The target is a candidate secreted effector protein from Blumeria hordei.

Target sequence: MKFFSSASTAALTCLLSLVPVAHGEPYFKCTQNTIFTMAELQRDKVYFLETNAKHGDPLGPNGEAYPTHRYSMIPNRGYTTTYLFQLVDEAPTFRVFEKQSREFYPCNLIEN

Starting antibody Fv, numbered sequentially along each chain: VH: QVQLVQSGGGVVQPGRSLKLSCLASGYIFDDSAMNWVKQRPGRGLEWIGRIIAGLDLIHYNQDFKDRFTISRDKSKNTLYLQMNSLRPEDTAVYYCARNKNGPAHDWGQGTLVTVSS VL: DIQMTQSPSTLSASVGDRVTITCKASENVYRSVSWYQQKPGKAPKLLIYGASTLQTGVPSRFSGSGSGTDFTLTISSLQPDDFATYYCGQKNWKGSTFGQGTKVEVK

Computed backbone of the complex, before any changes:
Amino acid sequence: MKFFSSASTAALTCLLSLVPVAHGEPYFKCTQNTIFTMAELQRDKVYFLETNAKHGDPLGPNGEAYPTHRYSMIPNRGYTTTYLFQLVDEAPTFRVFEKQSREFYPCNLIEN
Amino acid sequence: QVQLVQSGGGVVQPGRSLKLSCLASGYIFDDSAMNWVKQRPGRGLEWIGRIIAGLDLIHYNQDFKDRFTISRDKSKNTLYLQMNSLRPEDTAVYYCARNKNGPAHDWGQGTLVTVSS
Amino acid sequence: DIQMTQSPSTLSASVGDRVTITCKASENVYRSVSWYQQKPGKAPKLLIYGASTLQTGVPSRFSGSGSGTDFTLTISSLQPDDFATYYCGQKNWKGSTFGQGTKVEVK
């Protein structure tokens, strides 16, 4: 069954929540205990657009821009935080960044 | 060691179809984007399309989109190029290639397709 | 549609010569340019990626430079094994484009 490897037709849950991580599922861990699971990012891949990339966004190893999605929320500490998500063409398929001041810092991929 | 072993070429008449295969080994198959590239005799390289790692998303060169289809079978570690309504100008060597660190890095040995009456 | 215009089309050179091949992109491709060597009957071989990063196993006489739209491959001292055809290529998310190729042949 290839339903979930095709673009998900039900991919609408936004990348918004501090979702509890299922055991063994890969996730990106940002500061303030904010996480984004691999499954969330895969469901929301339709929001990644090349037209969302902006000057100053993190570039690929060869300077290339990637399809991008941005999301802002107020994590545990009450400060609005911007997260930047990129769709890349090598595993692990996504890059996740947290904006601090004027810079993007990578969130760490955690796998079992 | 990464290897891309190609098969499925041959001589066919105009209007017929042909399916090329590219068997991959030495890496986790779904971790890399993979391409098909055409080279007519005595001519340069022409990109046909690419399937993106971890997704069933395929990008095509518009010149090929109407007749050529890229697919892969993860259970067989095999990339395919389905070529329909073949024309004499499709006579070429066809390469599969795996992206690494950005560009096409590992290349198959090439498969000759000859379209002639 | 990004076009890669490579020059010259053919280059006659002798062993020991400094060889320079250029590639111009129709729009900004950052540093997402690669250079390939191809000999008759063989698949292309990656030499340079990221405009200037030398692929493992490629001799140090090969070098690449450039960013944006203008890119150069240089062979500092041509060797007999270097007579071949060279291609530049660019890649973005949606596609790839190759230059038309430069044949480096014996003078």
């Amino acid at each position: 069954m290839k339903f979930f490897s095709s673009a998900s037709t039900a991919a609408l849950t936004c990348l918004l929540s501090l979702v509890p991580v299922a055991h063994g599922e890969p996730y990106f861990k940002c500061t303030q205990n904010t996480i984004f699971t691999m499954a969330e990012l895969q469901r929301d891949k339709v929001y990644f657009l090349e037209t969302n990339a902006k000057h100053g966004d993190p570039l690929g190893p060869n300077g290339e821009a990637y399809p991008t999605h941005r999301y802002s929320m107020i994590p545990n500490r009450g400060y609005t935080t911007t997260y930047l998500f990129q769709l890349v063409d090598e595993a692990p398929t996504f890059r996740v960044f947290e904006k601090q001041s004027r810079e993007f810092y990578p969130c760490n991929l955690i796998e079992n | 060691q990464v290897q891309l072993v190609q098969s499925g070429g041959g001589v066919v008449q105009p209007g017929r179809s042909l399916k090329l295969s590219c068997l991959a080994s030495g890496y986790i198959f779904d971790d890399s984007a993979m391409n098909w590239v055409k080279q007519r005799p005595g001519r340069g390289l022409e990109w046909i399309g690419r399937i993106i790692a971890g997704l069933d998303l395929i990008h095509y060169n518009q010149d090929f989109k109407d007749r050529f289809t890229i697919s892969r079978d993860k259970s067989k570690n095999t990339l395919y190029l389905q070529m329909n309504s073949l024309r004499p100008e499709d006579t070429a060597v066809y390469y599969c290639a795996r992206n690494k660190n950005g560009p096409a890095h590992d290349w198959g040995q090439g498969t000759l397709v000859t379209v002639s009456s | 549609d990004i076009q890669m215009t490579q020059s010259p089309s053919t280059l006659s050179a002798s062993v020991g010569d400094r060889v320079t091949i250029t590639c111009k992109a129709s729009e900004n491709v950052y540093r997402s340019v690669s250079w390939y060597q191809q000999k008759p009957g063989k698949a292309p071989k990656l030499l340079i990626y990221g405009a200037s990063t030398l692929q493992t196993g490629v001799p140090s006489r090969f070098s690449g430079s450039g960013s944006g739209t203008d890119f150069t491959l240089t062979i500092s001292s041509l060797q007999p094994d270097d007579f071949a055809t060279y291609y530049c290529g660019q890649k973005n998310w949606k596609g790839s484009t190759f230059g038309q190729g430069t044949k480096v042949e014996v003078k």

All structures and binding effects here are computed, and none has been tested by experiment.

## Step 1: Heavy-chain I28T

The first change, I28T, shortens a CDR-H1 residue that has no steady contact with the target. In the prediction, the variant looks like neither a better nor a worse binder than the start. T28 also makes no steady contact, which probably explains the tolerance. The starting sequence remains the working design.

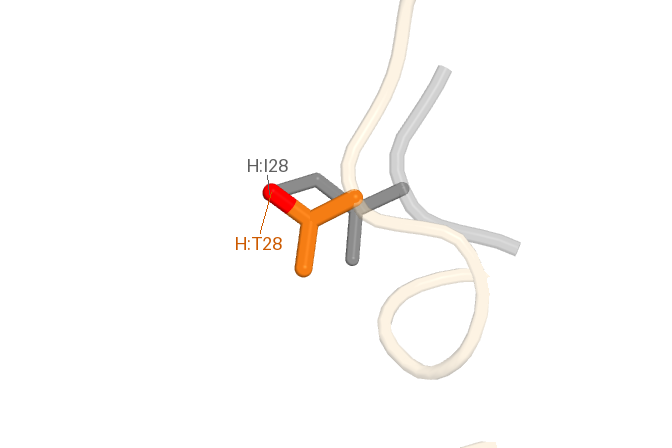
Heavy-chain I28T, with the old side chain gray and the new one orange; target residues, otherwise blue, are too distant to appear. Each close-up shows one of several predicted models, with close polar atoms joined by dashes; only those that persist from model to model count as bonds in the text.

## Step 2: Heavy-chain D31S

D31S alters a CDR-H1 residue that rests against target A91 and shares a backbone hydrogen bond with it. The change is predicted to be neutral for binding and is not kept. Serine loses the packing but retains the bond, suggesting that the side chain adds little.

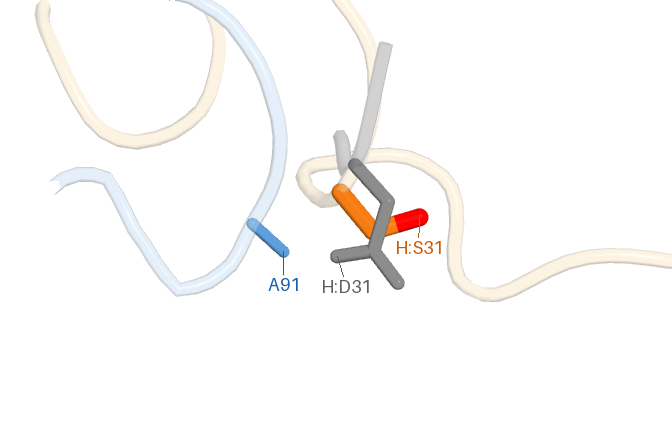
Heavy-chain D31S beside target A91.

## Step 3: Light-chain W93R

W93 in CDR-L3 lies against target E50, P67, L87, V88 and D89. Consider W93R, which tends to worsen predicted binding. The variant cannot be placed reliably, so its contacts are unknown. A flexible, charged arginine probably suits this partly nonpolar patch less well than an aromatic ring does. W93 stays.

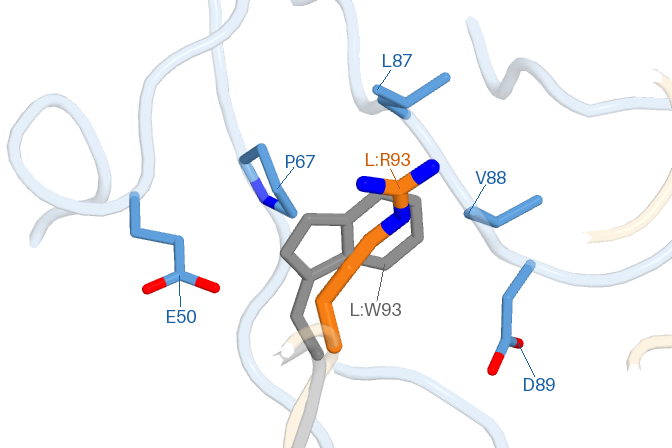
Light-chain W93R with target E50, P67, L87, V88 and D89.

## Step 4: Light-chain S32K

S32K lengthens a CDR-L1 residue whose backbone hydrogen-bonds to that of target N62. Under this change, the interface is expected to become much weaker. No dependable binding geometry emerges, perhaps because lysine cannot fit so close to the target loop. Serine is retained.

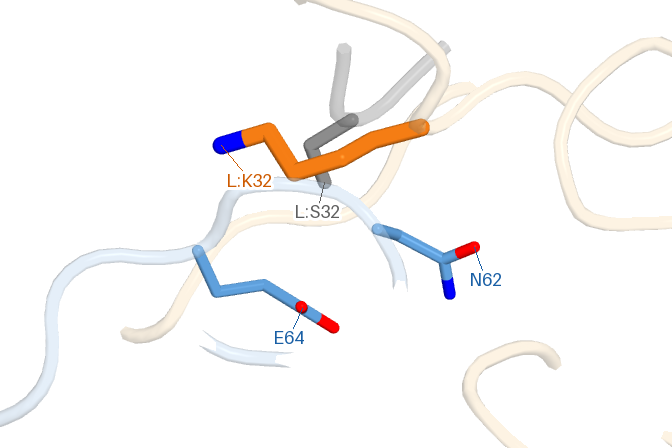
Light-chain S32K near target N62 and E64.

## Step 5: Heavy-chain I52V

I52V trims a CDR-H2 side chain that touches target D89. As modeled, the mutant looks like a wash. Valine still reaches D89, so the extra carbon seems dispensable. The working design keeps I52.

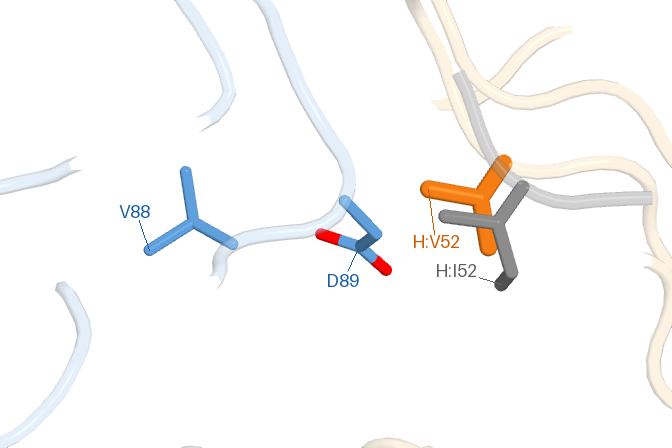
Heavy-chain I52V beside target V88 and D89.

## Step 6: Heavy-chain D31E

D31E extends the acidic residue that meets target A91. The variant should bind about as well as the working design. Glutamate preserves both the packing and the backbone bond, again suggesting that side-chain identity matters little here. D31 stays.

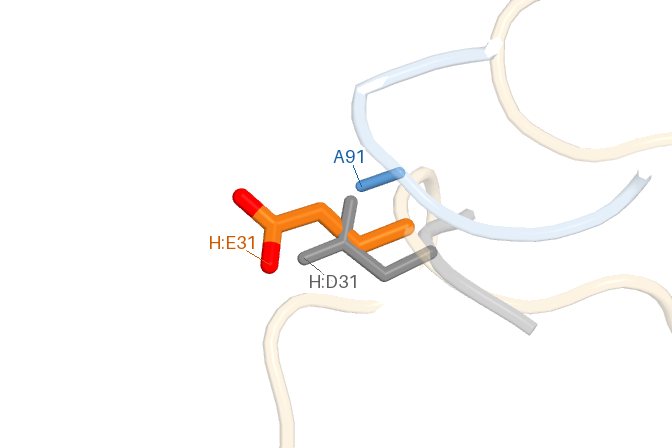
Heavy-chain D31E beside target A91.

## Step 7: Light-chain W93Y

W93Y puts a smaller ring where tryptophan spans target E50, P67 and L87 through D89. The modeled variant looks like neither a better nor a worse binder than the working design. Tyrosine packs only against P67, but heavy-chain A33 gains contact with target D89, and the heavy-chain A53 backbone bonds to target D89 and T93. These gains may offset the lost surface. The change is not adopted.

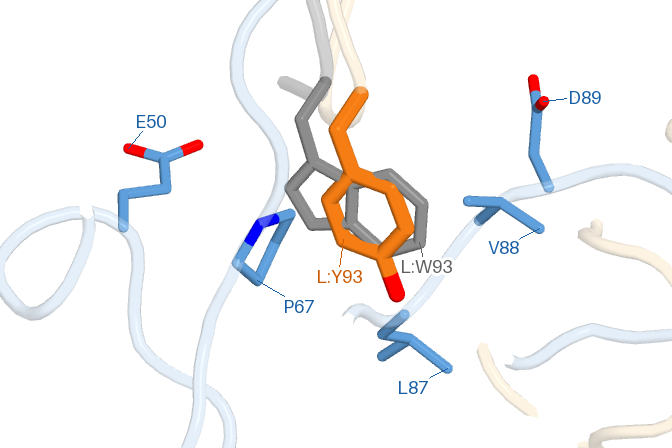
Light-chain W93Y with target E50, P67, L87, V88 and D89.

## Step 8: Light-chain S32Q

S32Q places a long, uncharged side chain at the position whose backbone pairs with target N62. The change is predicted to be strongly unfavorable for binding, and the complex cannot be modeled with confidence. Since glutamine and lysine fare alike, size is a likelier cause than charge. S32 remains.

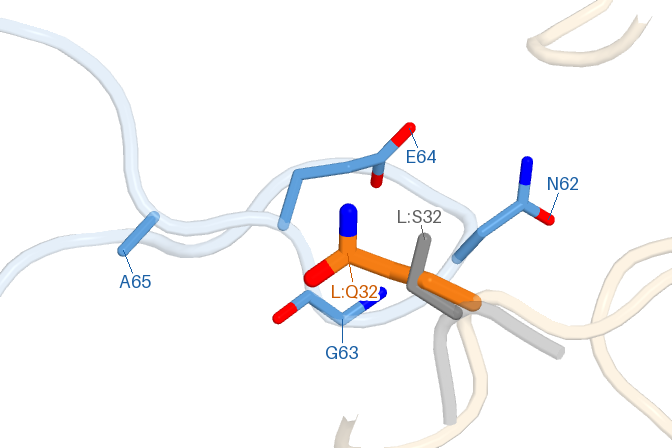
Light-chain S32Q near target N62, G63, E64 and A65.

## Step 9: Heavy-chain A53G and L57I

In CDR-H2, A53 grazes target D89, E90 and T93, while L57 has no lasting contact. Consider A53G with L57I, a pair that greatly improves predicted binding and gives the new working design.

Neither new residue holds steadily to the target. Elsewhere, heavy-chain L55 gains contact with target T93, and heavy-chain P103 with target N62. Light-chain Y30 moves from target G63 to L59, and light-chain R31 loses its hydrogen bonds to target P61 and N62. Glycine may let the loop settle differently, but the contacts do not clearly explain the gain, and neither change can be credited alone.

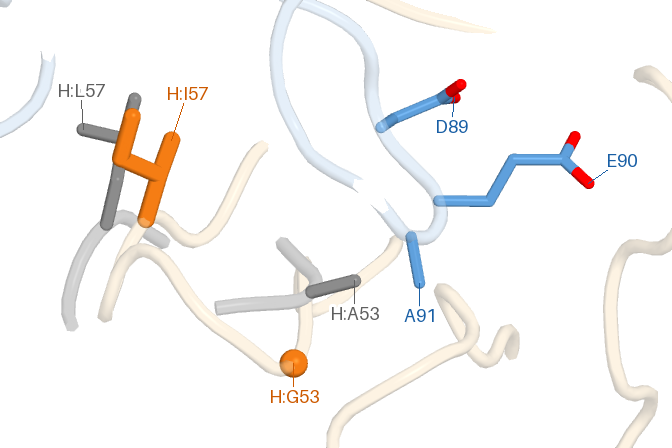
Heavy-chain A53G and L57I with target D89, E90 and A91.

## Step 10: Heavy-chain G102N and light-chain R31K

This step combines G102N in CDR-H3 with R31K in CDR-L1. The glycine backbone bonds to target E90, while the arginine now rests on target G63 and shares a backbone bond with it. Under these changes, the interface is expected to become much weaker, and both are dropped. The new contacts are uncertain. Asparagine may crowd the loop, or lysine may not reproduce arginine's packing.

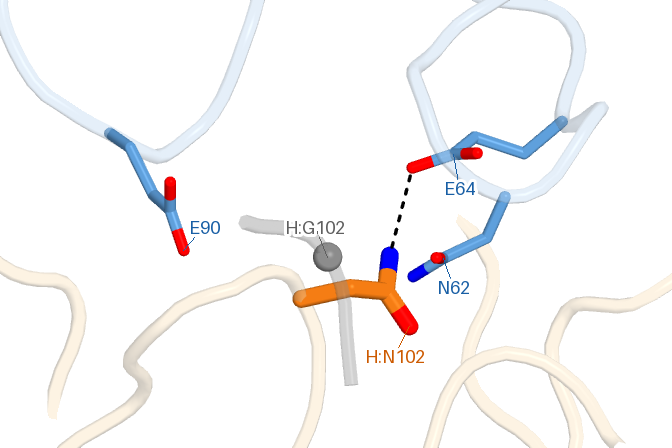
Heavy-chain G102N near target N62, E64 and E90.

## Step 11: Heavy-chain G54Q

G54Q adds a side chain at a CDR-H2 position with no steady target contact. In the model, the mutant looks like an improvement, and it becomes the working design. Q54 lightly brushes target E90, A91 and T93. Its amide may find polar partners along this loop, although such faint contacts make the explanation tentative.

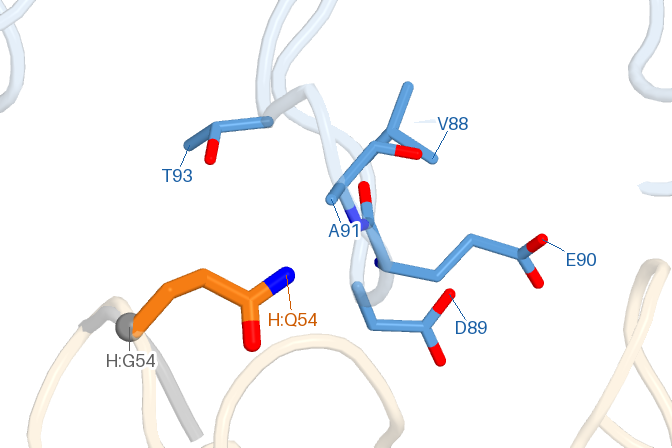
Heavy-chain G54Q with target V88, D89, E90, A91 and T93.

## Step 12: Light-chain R31T and K91N

R31T replaces the arginine against target G63, and K91N replaces a CDR-L3 lysine that forms salt bridges with target E64 and D89. By prediction, the variant should bind far less tightly than the working design, and it is set aside. Its placement is unreliable. Removing a positive charge between two acids is a plausible cause, but both variants that alter R31 fare badly, so that position may also matter.

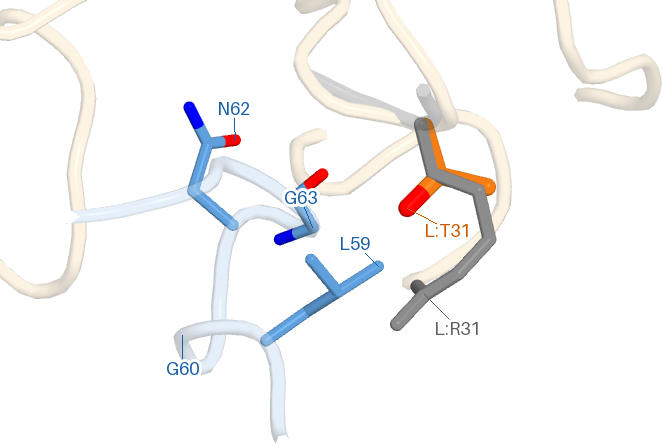
Light-chain R31T, overlaid on the earlier design's pose, with target L59, G60, N62 and G63.

## Step 13: Light-chain Y30L

Y30L replaces a CDR-L1 ring that lies against target L59 and A65. The variant looks like a better binder in the prediction and becomes the working design. Leucine keeps only the A65 contact, and the light-chain G50 backbone loses its bond to target N62. A less bulky side chain may fit more easily, but the contacts alone do not explain the improvement.

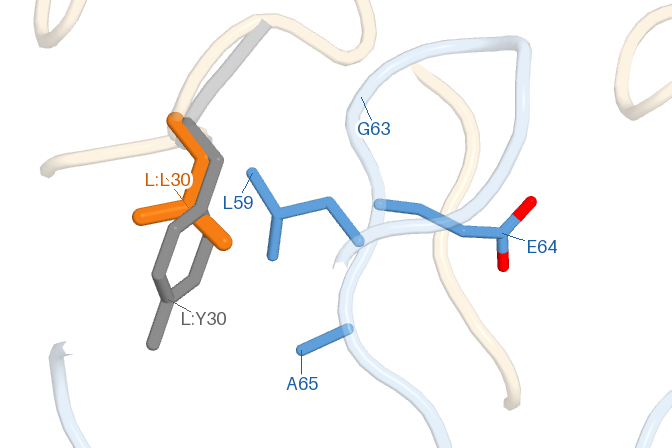
Light-chain Y30L with target L59, G63, E64 and A65.

## Step 14: Heavy-chain L55R and light-chain L30F

L55R replaces a CDR-H2 leucine nestled against target K45, L87 and T93, while L30F enlarges the residue touching target A65. The pair is predicted to be strongly unfavorable for binding and is discarded.

R55 brings a positive charge close to target K45, and F30 reaches both L59 and A65. Heavy-chain Q54 loses the packing with target A91 and hydrogen bond to T93 that it makes in the working design, and light-chain Y49 loses contact with target P61. Charge repulsion is a likely cause, though the return of a ring at position 30 may contribute.

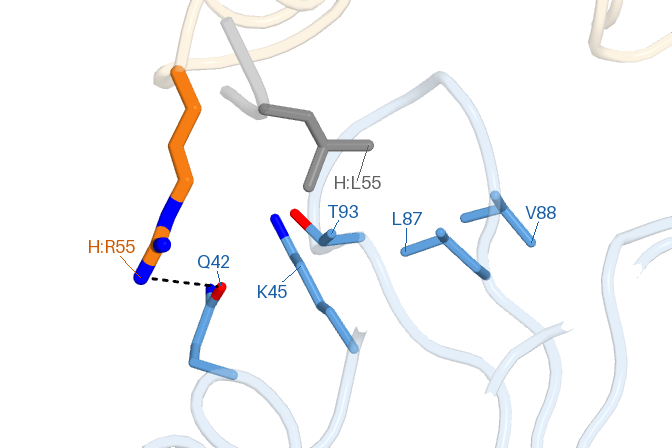
Heavy-chain L55R with target Q42, K45, L87, V88 and T93.

## Step 15: Light-chain N92R

N92 in CDR-L3 only skims target E64. Consider N92R, which tends to leave predicted binding alone. Light-chain S32 gains a hydrogen bond to target N62, but arginine remains at the fringe of E64 without forming a salt bridge, so its charge probably adds little. N92 stays.

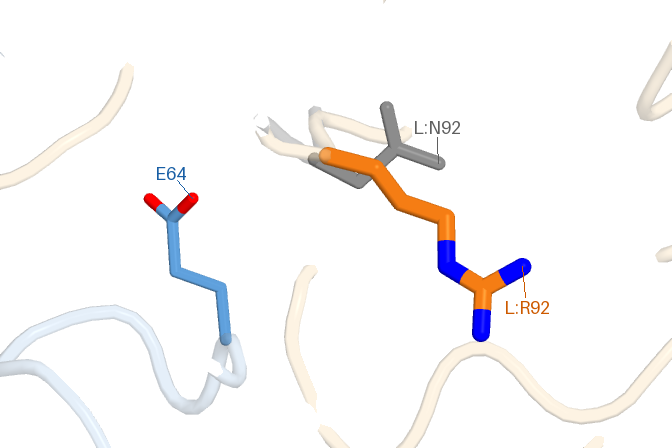
Light-chain N92R near target E64.

## Step 16: Light-chain L30K and K94S

L30K alters the contact with target A65, and K94S removes a CDR-L3 lysine that lies against target E50 in a salt bridge. Under these changes, the interface is expected to become neither stronger nor weaker. K30 touches target L59 and A65, while S94 scarcely reaches E50. Either the salt bridge is dispensable or K30 compensates for its loss. Neither change is kept.

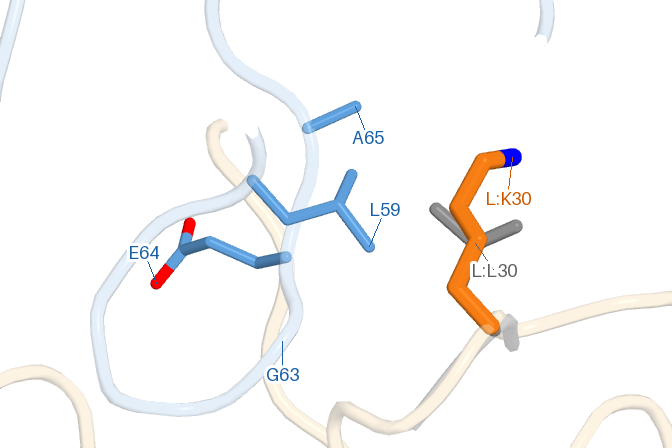
Light-chain L30K with target L59, G63, E64 and A65.

## Step 17: Heavy-chain G102F and light-chain G50S

G102F replaces the glycine whose backbone bonds to target E90, and G50S replaces a CDR-L2 glycine that brushes target P61, N62 and G63. As modeled, the mutant looks like a large step backward, and it is not carried forward.

F102 keeps the E90 bond and presses against target P61 and E90, while S50 bonds to N62. However, the antibody shifts. Heavy-chain Q54 and L55 now meet target Q42, and heavy-chain Q54, N101 and P103 lose their packing against target A91, P61 and N62, respectively. Added bulk at one or both glycines probably displaces the binder.

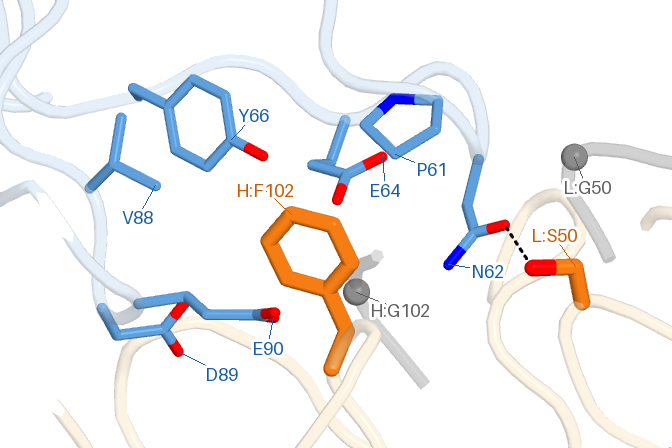
Heavy-chain G102F and light-chain G50S with target residues including P61, N62 and E90.

## The resulting design

The best design carries heavy-chain A53G, G54Q and L57I with light-chain Y30L. It is predicted to bind far better than the start, and its interface is modeled with confidence.

Final sequence: VH: QVQLVQSGGGVVQPGRSLKLSCLASGYIFDDSAMNWVKQRPGRGLEWIGRIIGQLDIIHYNQDFKDRFTISRDKSKNTLYLQMNSLRPEDTAVYYCARNKNGPAHDWGQGTLVTVSS VL: DIQMTQSPSTLSASVGDRVTITCKASENVLRSVSWYQQKPGKAPKLLIYGASTLQTGVPSRFSGSGSGTDFTLTISSLQPDDFATYYCGQKNWKGSTFGQGTKVEVK

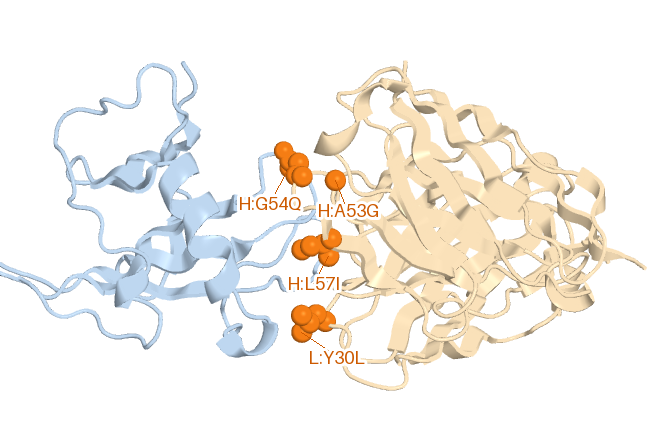
The final complex, with the target pale blue, the binder pale orange and the changed side chains as orange spheres.

## What the target wants

The predictions favor a binder that fits closely against two target loops, around P61 to A65 and V88 to T93. Heavy-chain D31, A33, N101 and G102 and light-chain R31 hold these loops through backbone hydrogen bonds, while the positive light-chain K91 bridges target E64 and D89.

Among side chains, the models favor an aromatic ring at light-chain 93, leucine over tyrosine at light-chain 30, and a nonpolar residue at heavy-chain 55. They also favor glutamine at heavy-chain 54, which in the final complex bonds to target T93 and the A91 backbone. Heavy-chain G53 and I57 are supported only as a pair, and heavy-chain 28, 31 and 52 and light-chain 92 tolerate the changes tried.

The predictions argue against long side chains at light-chain 32 and arginine at light-chain 93. On the less direct evidence of paired changes, they also discourage placing positive charge beside target K45, replacing light-chain R31 or K91, and adding bulk at heavy-chain G102 or light-chain G50.